Tuning a nanobody against a UPF0033 protein

The surface this nanobody covers is part helix and part loop. It belongs to a UPF0033 domain-containing protein from Gammaproteobacteria. The helices display hydrophobic side chains alongside a lysine and an arginine, and the loops include a proline-rich tail.

Target sequence: MNDSLDCFILPVNVELDAKGLRCPMPLLKAKQALRDLKPAEVLRVLATDAGSVRDFQAYANISGIELLGHEARDGVYCYLLRKPLVSPP

Starting nanobody sequence: DVQLVESGGGVVQPGGSLRLSCVASGYTYGIYEMGWYRQAPGKEREKVAHINFIDSTDYADSAKGRFTISRDESKNTVYLQMNSLRPEDTAAYYCRAEVGAYLTDYWGQGTLVTVSS

Computed backbone of the complex, before any changes:
């Protein structure tokens, strides 16, 4: 096992399967999953709509959620989102 | 502190129009979603409309075709244009915002809308 993290196999706390959904539905479902995530926990989102890349990057920028990484493989986009320990208003 | 200030409520006749405004301030991160809820006497608070930071909107069935939600990102303001008002639209209307990575809810104090025949 090398030192890099594989988005698709990293152990995570919650996984959301949003494959087959058109934008913005992967983001909207991820929002629901993130509401129940505890601080420092990681959500993996799997999507197939290429527009999801922009949506999740924009979400991280506005919200302060940590986008640990994202990868695309065989038409599937994987996002790792970590709820920070502290979220100021 | 995050604050939401509503305005635009009032008394109108059936068929009339009102435009509600809600101005958000005091946040560090951008607002994920803003929207409007309402509560009539003796009823539970219900969603009316919301709009998120990528302009995706959602309307309750009772609002579709009559109400329009919009926002002014530069002013951190959300609007609810209410047309063709009916007596059953009478309620206190509350602004809600979801803010930060924890999607923390903030609520305004409410503005009263009365539609009387």
């Amino acid at each position: 096992m090398n030192d890099s993290l594989d988005c698709f196999i990293l152990p995570v706390n919650v996984e959301l399967d949003a494959k087959g959904l058109r934008c913005p539905m992967p983001l909207l479902k991820a929002k629901q999953a993130l509401r129940d995530l505890k601080p420092a926990e990681v959500l993996r989102v799997l999507a197939t709509d290429a527009g999801s890349v922009r949506d999740f990057q924009a979400y991280a920028n506005i919200s302060g959620i940590e986008l640990l990484g994202h990868e695309a493989r065989d038409g599937v986009y994987c996002y790792l989102l970590r709820k920070p320990l502290v979220s100021p208003p | 502190d995050v604050q939401l200030v509503e305005s635009g409520g009032g008394v109108v006749q059936p068929g009339g129009s009102l435009r509600l405004s809600c101005v958000a301030s005091g946040y560090t991160y951008g607002i994920y979603e803003m929207g409007w809820y309402r509560q009539a006497p003796g009823k539970e608070r219900e969603k009316v409309a919301h709009i998120n930071f990528i302009d995706s909107t959602d309307y309750a069935d009772s609002a579709k075709g009559r109400f329009t939600i919009s926002r002014d990102e530069s002013k951190n303001t959300v609007y609810l244009q209410m047309n063709s008002l009916r007596p059953e639209d009478t309620a206190a209307y509350y602004c809600r915002a979801e803010v930060g990575a924890y999607l923390t809810d903030y609520w305004g104090q409410g503005t009263l809308v009365t539609v009387s025949s």

All structures and outcomes here are computed predictions, with no laboratory measurement behind them. Numbering runs sequentially along each chain and follows no antibody scheme.

At the start, the binder's CDR1 loop stretches from the target's tail at P88 and P89 to its helical residues K31 and Y59. CDR2 meets target L27, A58, Y59 and I62, while CDR3 reaches both the K31/R35 pair and the target segment from K83 to S87. Each mutant is compared with the working design, the best so far, and a substitution is carried forward only if it improves on that design.

Mutant 1. E98R replaces a CDR3 glutamate that forms salt bridges with target K31 and R35. Compared with the working design, it is predicted to reduce affinity sharply. No reliable bound arrangement emerges. The likely cause is the charge reversal, which turns attraction to two basic side chains into repulsion.

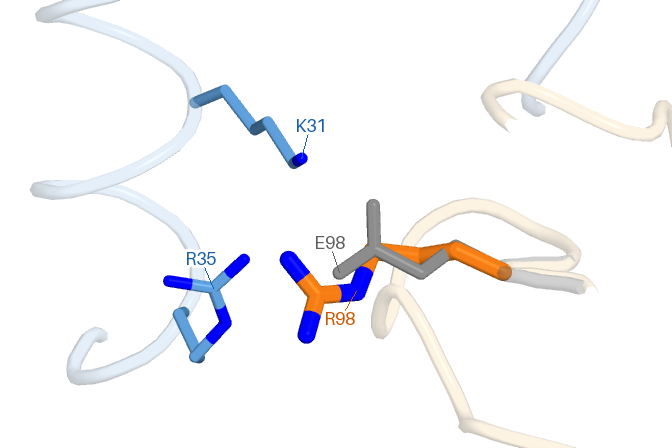
E98R overlaid on the earlier pose, with the old side chain in gray, the new one in orange, and target K31 and R35 in blue. In every panel, a dashed line is a polar contact in that particular model; the description keeps to bonds found in a majority of the models.

Mutant 2. N52T changes a CDR2 asparagine that only grazes target L28. The N52T form of the binder is modelled to grip the target less tightly. Threonine makes the same glancing contact, so the contacts do not explain the loss.

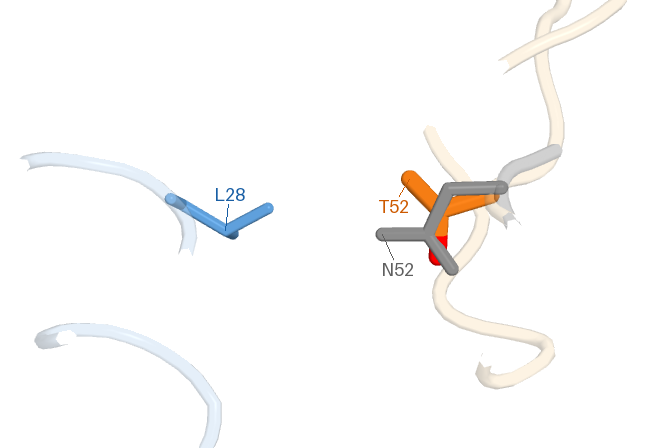
N52T beside target L28.

Mutant 3. S56Y puts a tyrosine in CDR2, where serine just brushes target P24 and L28. This mutant shows greatly improved predicted binding and becomes the working design. The tyrosine rests against both residues, probably because its broad ring can cover nonpolar surface that serine is too short to bury.

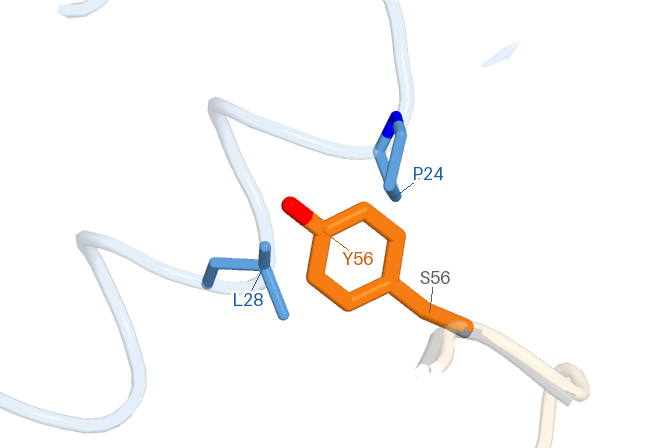
S56Y with target P24 and L28.

Mutant 4. I54V shortens a CDR2 isoleucine that leans on target L27. The computed outcome is negative for binding. Valine still touches L27, but two hydrogen bonds disappear elsewhere, from the backbones of binder T28 and A101 to target P89 and S87 respectively. Removing one carbon may shift how the whole binder sits.

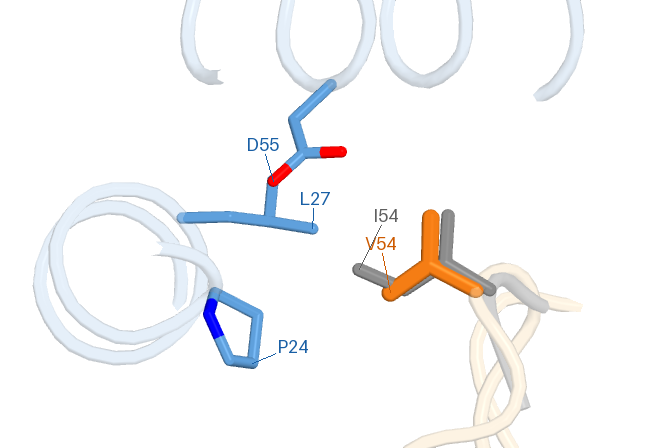
I54V among target P24, L27 and D55.

Mutant 5. Y32D swaps a CDR1 tyrosine lying against target K31 and Y59 for aspartate. The substitution is predicted to be harmful to binding. Aspartate keeps contact with Y59 and gains a salt bridge to K31, but binder E33 loses its own bridge to that lysine. Binder I54 also leaves target L27, and binder T28 loses its backbone bond to target P89. The new charge pair seems merely to replace an existing one, at the cost of an aromatic ring.

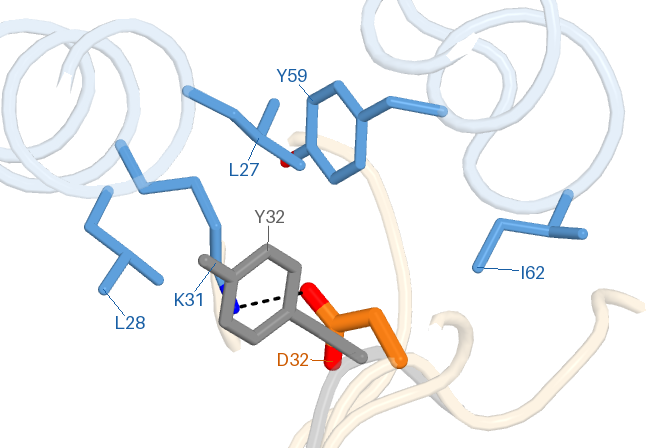
Y32D with target L27, L28, K31, Y59 and I62.

Mutant 6. Y102M alters a CDR3 tyrosine that nestles among target P39, K83, P84, V86 and S87 and hydrogen bonds to the backbone of P84 and L85. It is predicted to leave the nanobody a poorer binder. Methionine retains only the K83 contact, and binder A101 loses its bond to target S87. A flexible thioether apparently cannot replace a flat ring with a polar tip.

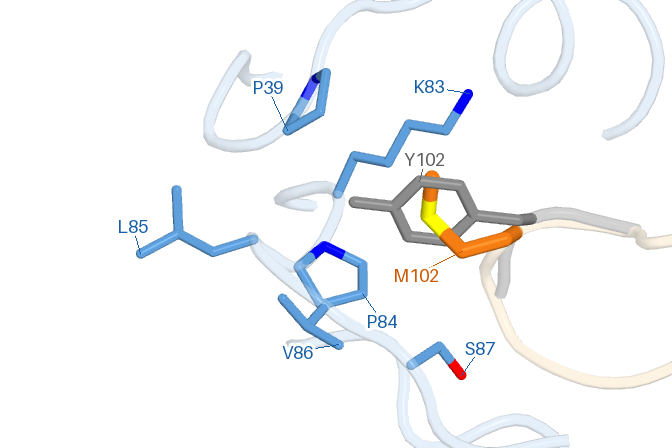
Y102M with target P39 and the stretch from K83 to S87.

Mutant 7. Y29S removes a CDR1 ring that contacts target I62, S63, G64 and P88, at a position whose backbone bonds to that of target P89. It is predicted to enhance affinity, and it joins S56Y in the working design. Serine gives up the packing, keeps the P89 bond and adds a hydrogen bond to the backbone of P88. A small polar group may suit the tail's exposed backbone better than a ring does.

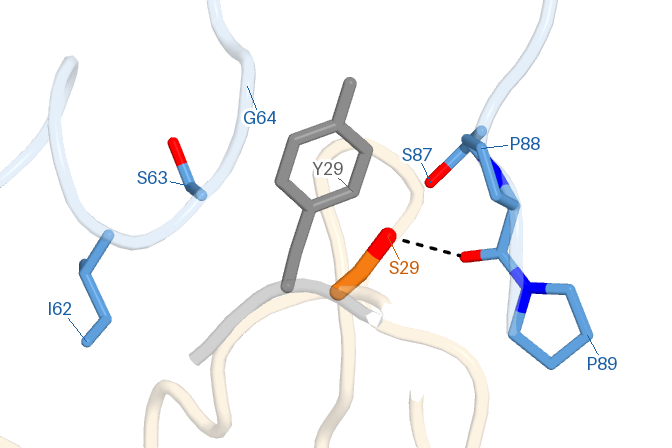
Y29S with target residues I62 to G64 and S87 to P89.

Mutant 8. L103R replaces a CDR3 leucine that lies against target K31 and R35. This form is expected to hold the target far less tightly, and it cannot be placed on the target with confidence. Leucine can cover the hydrocarbon stems of lysine and arginine, whereas another positive charge probably repels their tips.

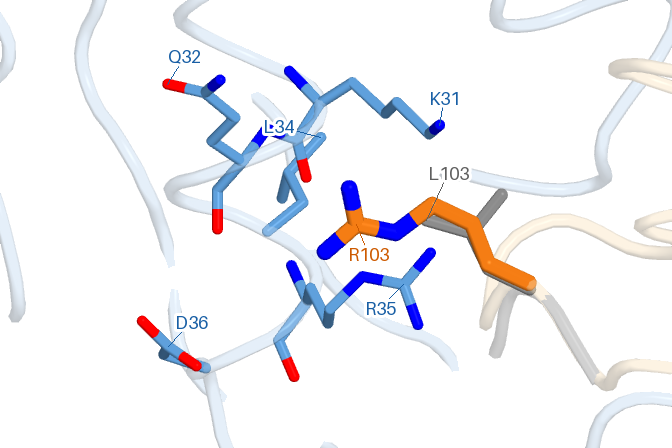
L103R overlaid on the earlier pose, near target K31, Q32, L34, R35 and D36.

Mutant 9. Y56D exchanges the CDR2 tyrosine covering target P24 and L28 for aspartate. The mutant shows greatly reduced binding in the prediction, with no dependable bound structure. Aspartate is short, like the original serine, and also brings a charge that this nonpolar patch is unlikely to accommodate.

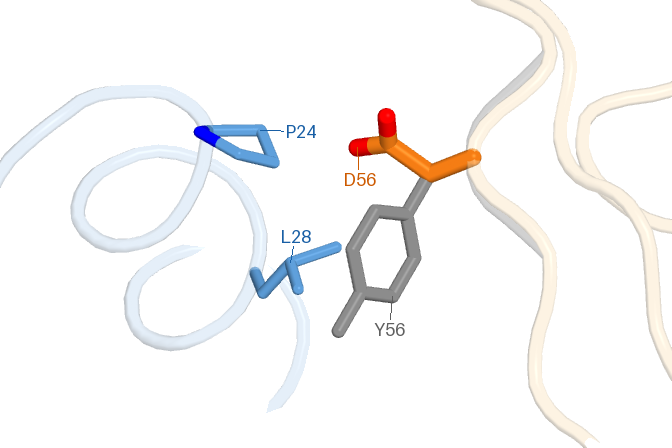
Y56D overlaid on the earlier pose, beside target P24 and L28.

Mutant 10. F53I changes the CDR2 phenylalanine seated among target L27, A58, Y59 and I62. The computed result is strongly negative for binding, and the binder's position becomes uncertain. Isoleucine is also hydrophobic, which suggests that this helical surface needs the reach and flat shape of the ring.

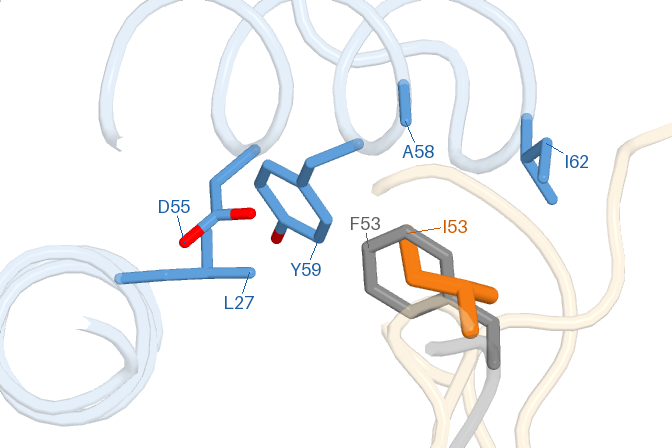
F53I among target L27, D55, A58, Y59 and I62.

Mutant 11. G100Q adds a side chain to a CDR3 glycine that skims target S63 and S87. For predicted binding, the change is very harmful. No convincing complex forms. Glycine's faint contacts do little to explain this, but there may be no room for a side chain, or the loop may need backbone angles that glycine adopts most easily.

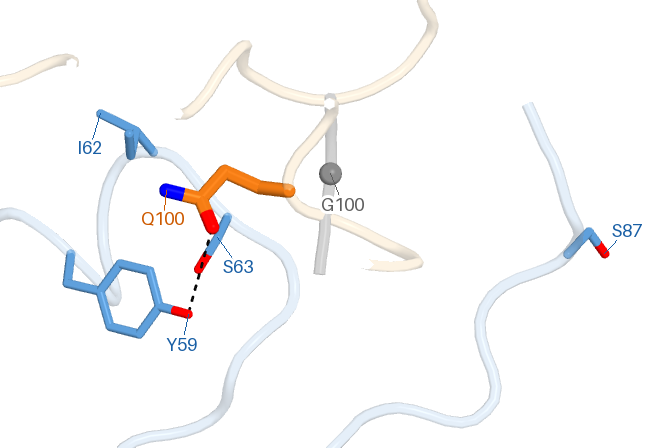
G100Q with target Y59, I62, S63 and S87.

Mutant 12. G100K puts lysine in place of the same glycine, at the edge of target S63 and S87. It is predicted to make a much poorer binder, again without a well-defined placement. Since a neutral and a charged side chain both fare badly, crowding or backbone geometry is a likelier cause than charge.

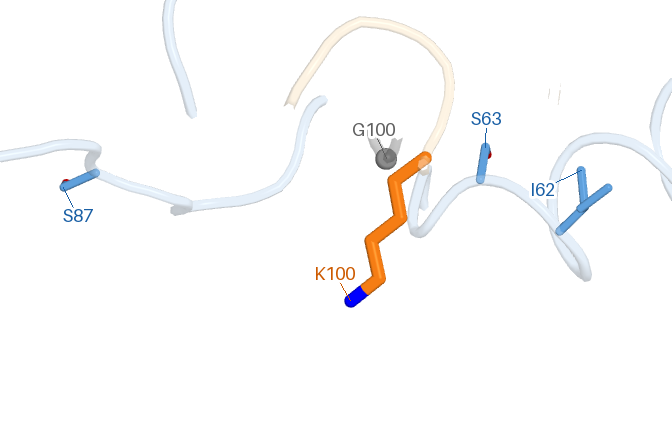
G100K with target I62, S63 and S87.

Mutant 13. I54L moves the branch point of the CDR2 side chain touching target L27. Compared with the working design, it is predicted to lower affinity. Leucine contacts target D55 instead, and binder Y56 loses its hold on target L28. Taken with the valine result, this suggests that both the length and the branching of isoleucine matter.

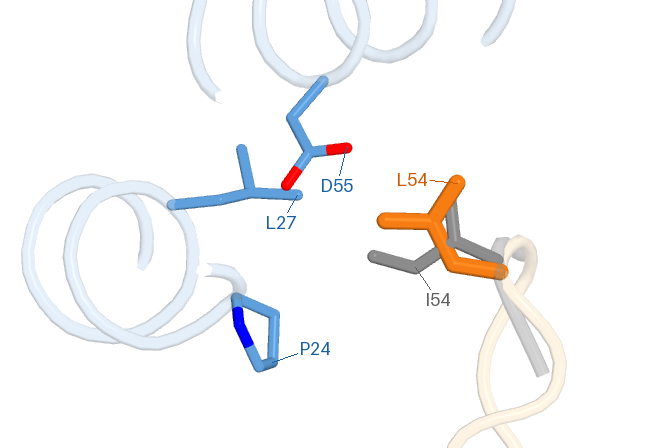
I54L among target P24, L27 and D55.

Mutant 14. T28L replaces a CDR1 threonine that hydrogen bonds to the backbone of target P89 through both its side chain and its own backbone. The modelled grip on the target loosens. Leucine finds no lasting contact, binder V2 parts from P89, and binder A101 loses its bond to target S87. The threonine hydroxyl probably helps hold the tail in place.

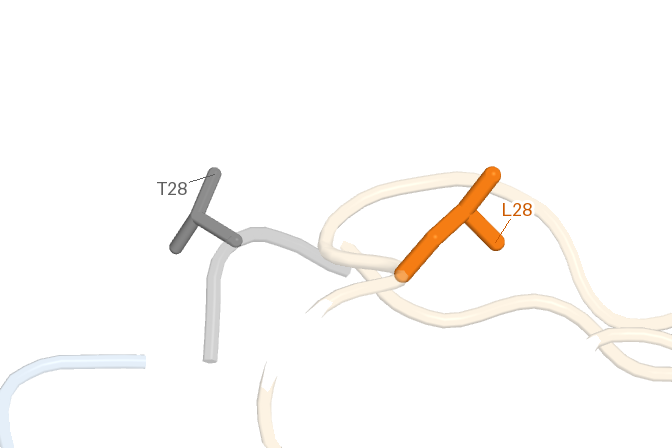
T28L, with the earlier binder overlaid on the new pose.

Mutant 15. S29F puts a ring where the CDR1 serine bonds to the backbone of target P88 and P89. The mutant shows much weaker predicted binding. Phenylalanine touches only target S63, and both bonds vanish. Target P89 also loses its contact with binder V2 and its bond to the binder T28 backbone, and target S87 its bond to binder A101. Both rings tried here trail serine, so bulk probably hinders the tail's approach.

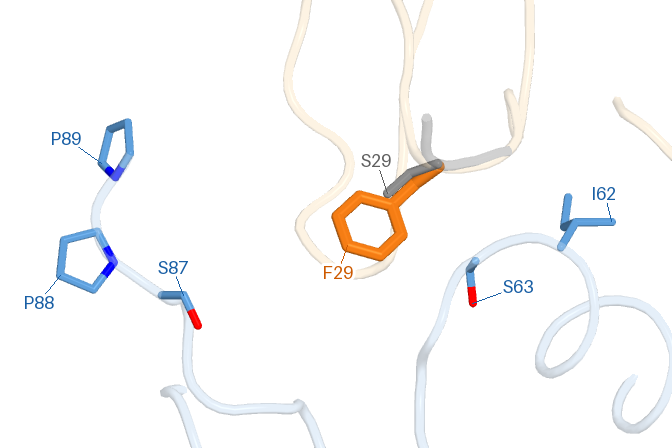
S29F with target I62, S63, S87, P88 and P89.

Mutant 16. E33A removes the CDR1 carboxylate that pairs with target K31. The computed effect on binding is strongly negative, and no trustworthy bound arrangement remains. Although binder E98 is still available, this basic patch appears to need both acidic partners.

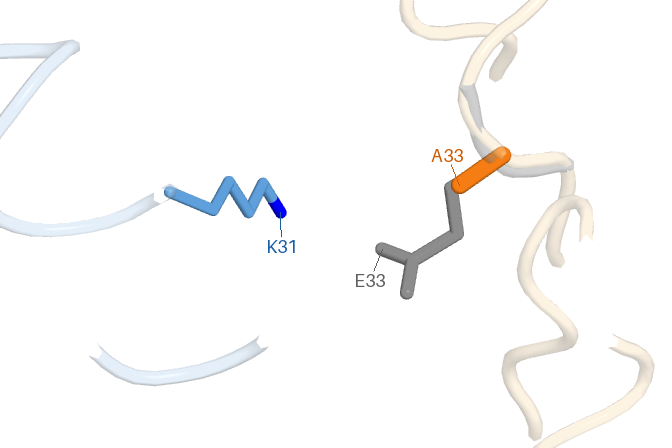
E33A overlaid on the earlier pose, beside target K31.

Mutant 17. A101L enlarges a CDR3 alanine that tucks against target I65 and P84 while its backbone bonds to target S63 and S87. The substitution is predicted to be very damaging to binding. The binder has no clear seat on the target, probably because leucine overfills a methyl-sized space and pushes the backbone away from its partners.

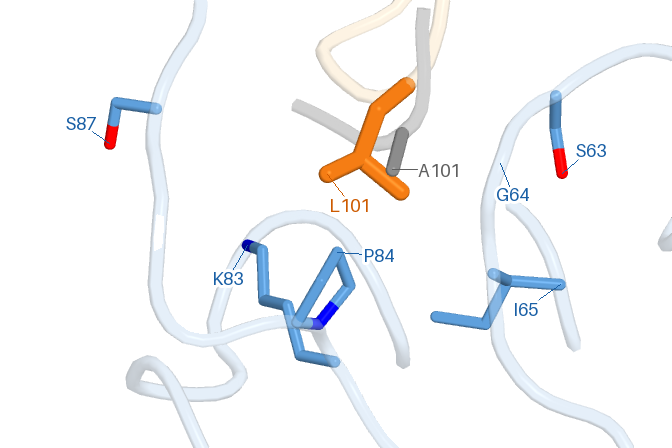
A101L with target S63, G64, I65, K83, P84 and S87.

The best design overall is Y29S/S56Y. It is predicted to bind far better than the starting nanobody, although confidence in its modelled interface is only moderate.

Final nanobody sequence: DVQLVESGGGVVQPGGSLRLSCVASGYTSGIYEMGWYRQAPGKEREKVAHINFIDYTDYADSAKGRFTISRDESKNTVYLQMNSLRPEDTAAYYCRAEVGAYLTDYWGQGTLVTVSS

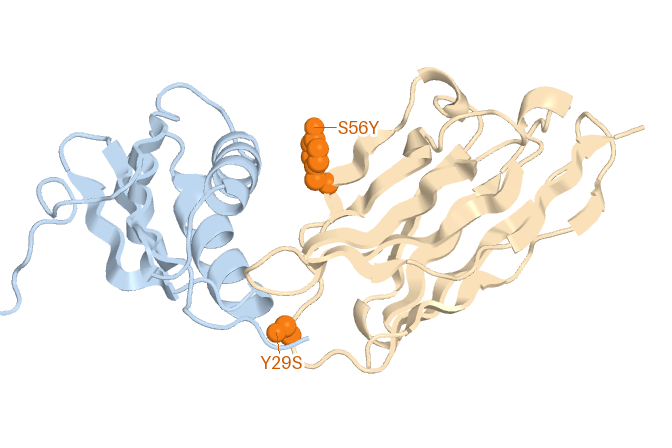
The whole final complex, with the target in pale blue, the binder in pale orange and the side chains changed by Y29S/S56Y as orange spheres.

The predictions favor a binder that answers the target's K31 and R35 with glutamates at 33 and 98, flanked by tyrosine at 32 and leucine at 103. Over the target's nonpolar patch, they favor closely fitted CDR2 side chains: phenylalanine at 53, isoleucine at 54, and tyrosine at 56 to cover target P24 and L28. Along the target's tail, they prefer small hydroxyl-bearing residues at binder positions 28 and 29 that can bond to backbone, together with a compact G100 and A101 followed by the broad ring of Y102.

The same predictions argue against placing positive charge at binder positions 98 or 103, removing the acid at 33, or trading the rings at 32, 53, 56 and 102 for the nonaromatic residues tried. They also discourage bulk at 28, 29, 100 and 101. Even conservative substitutions at 52 and 54 cost predicted affinity, so on this surface a side chain's exact shape appears to matter along with its chemical class.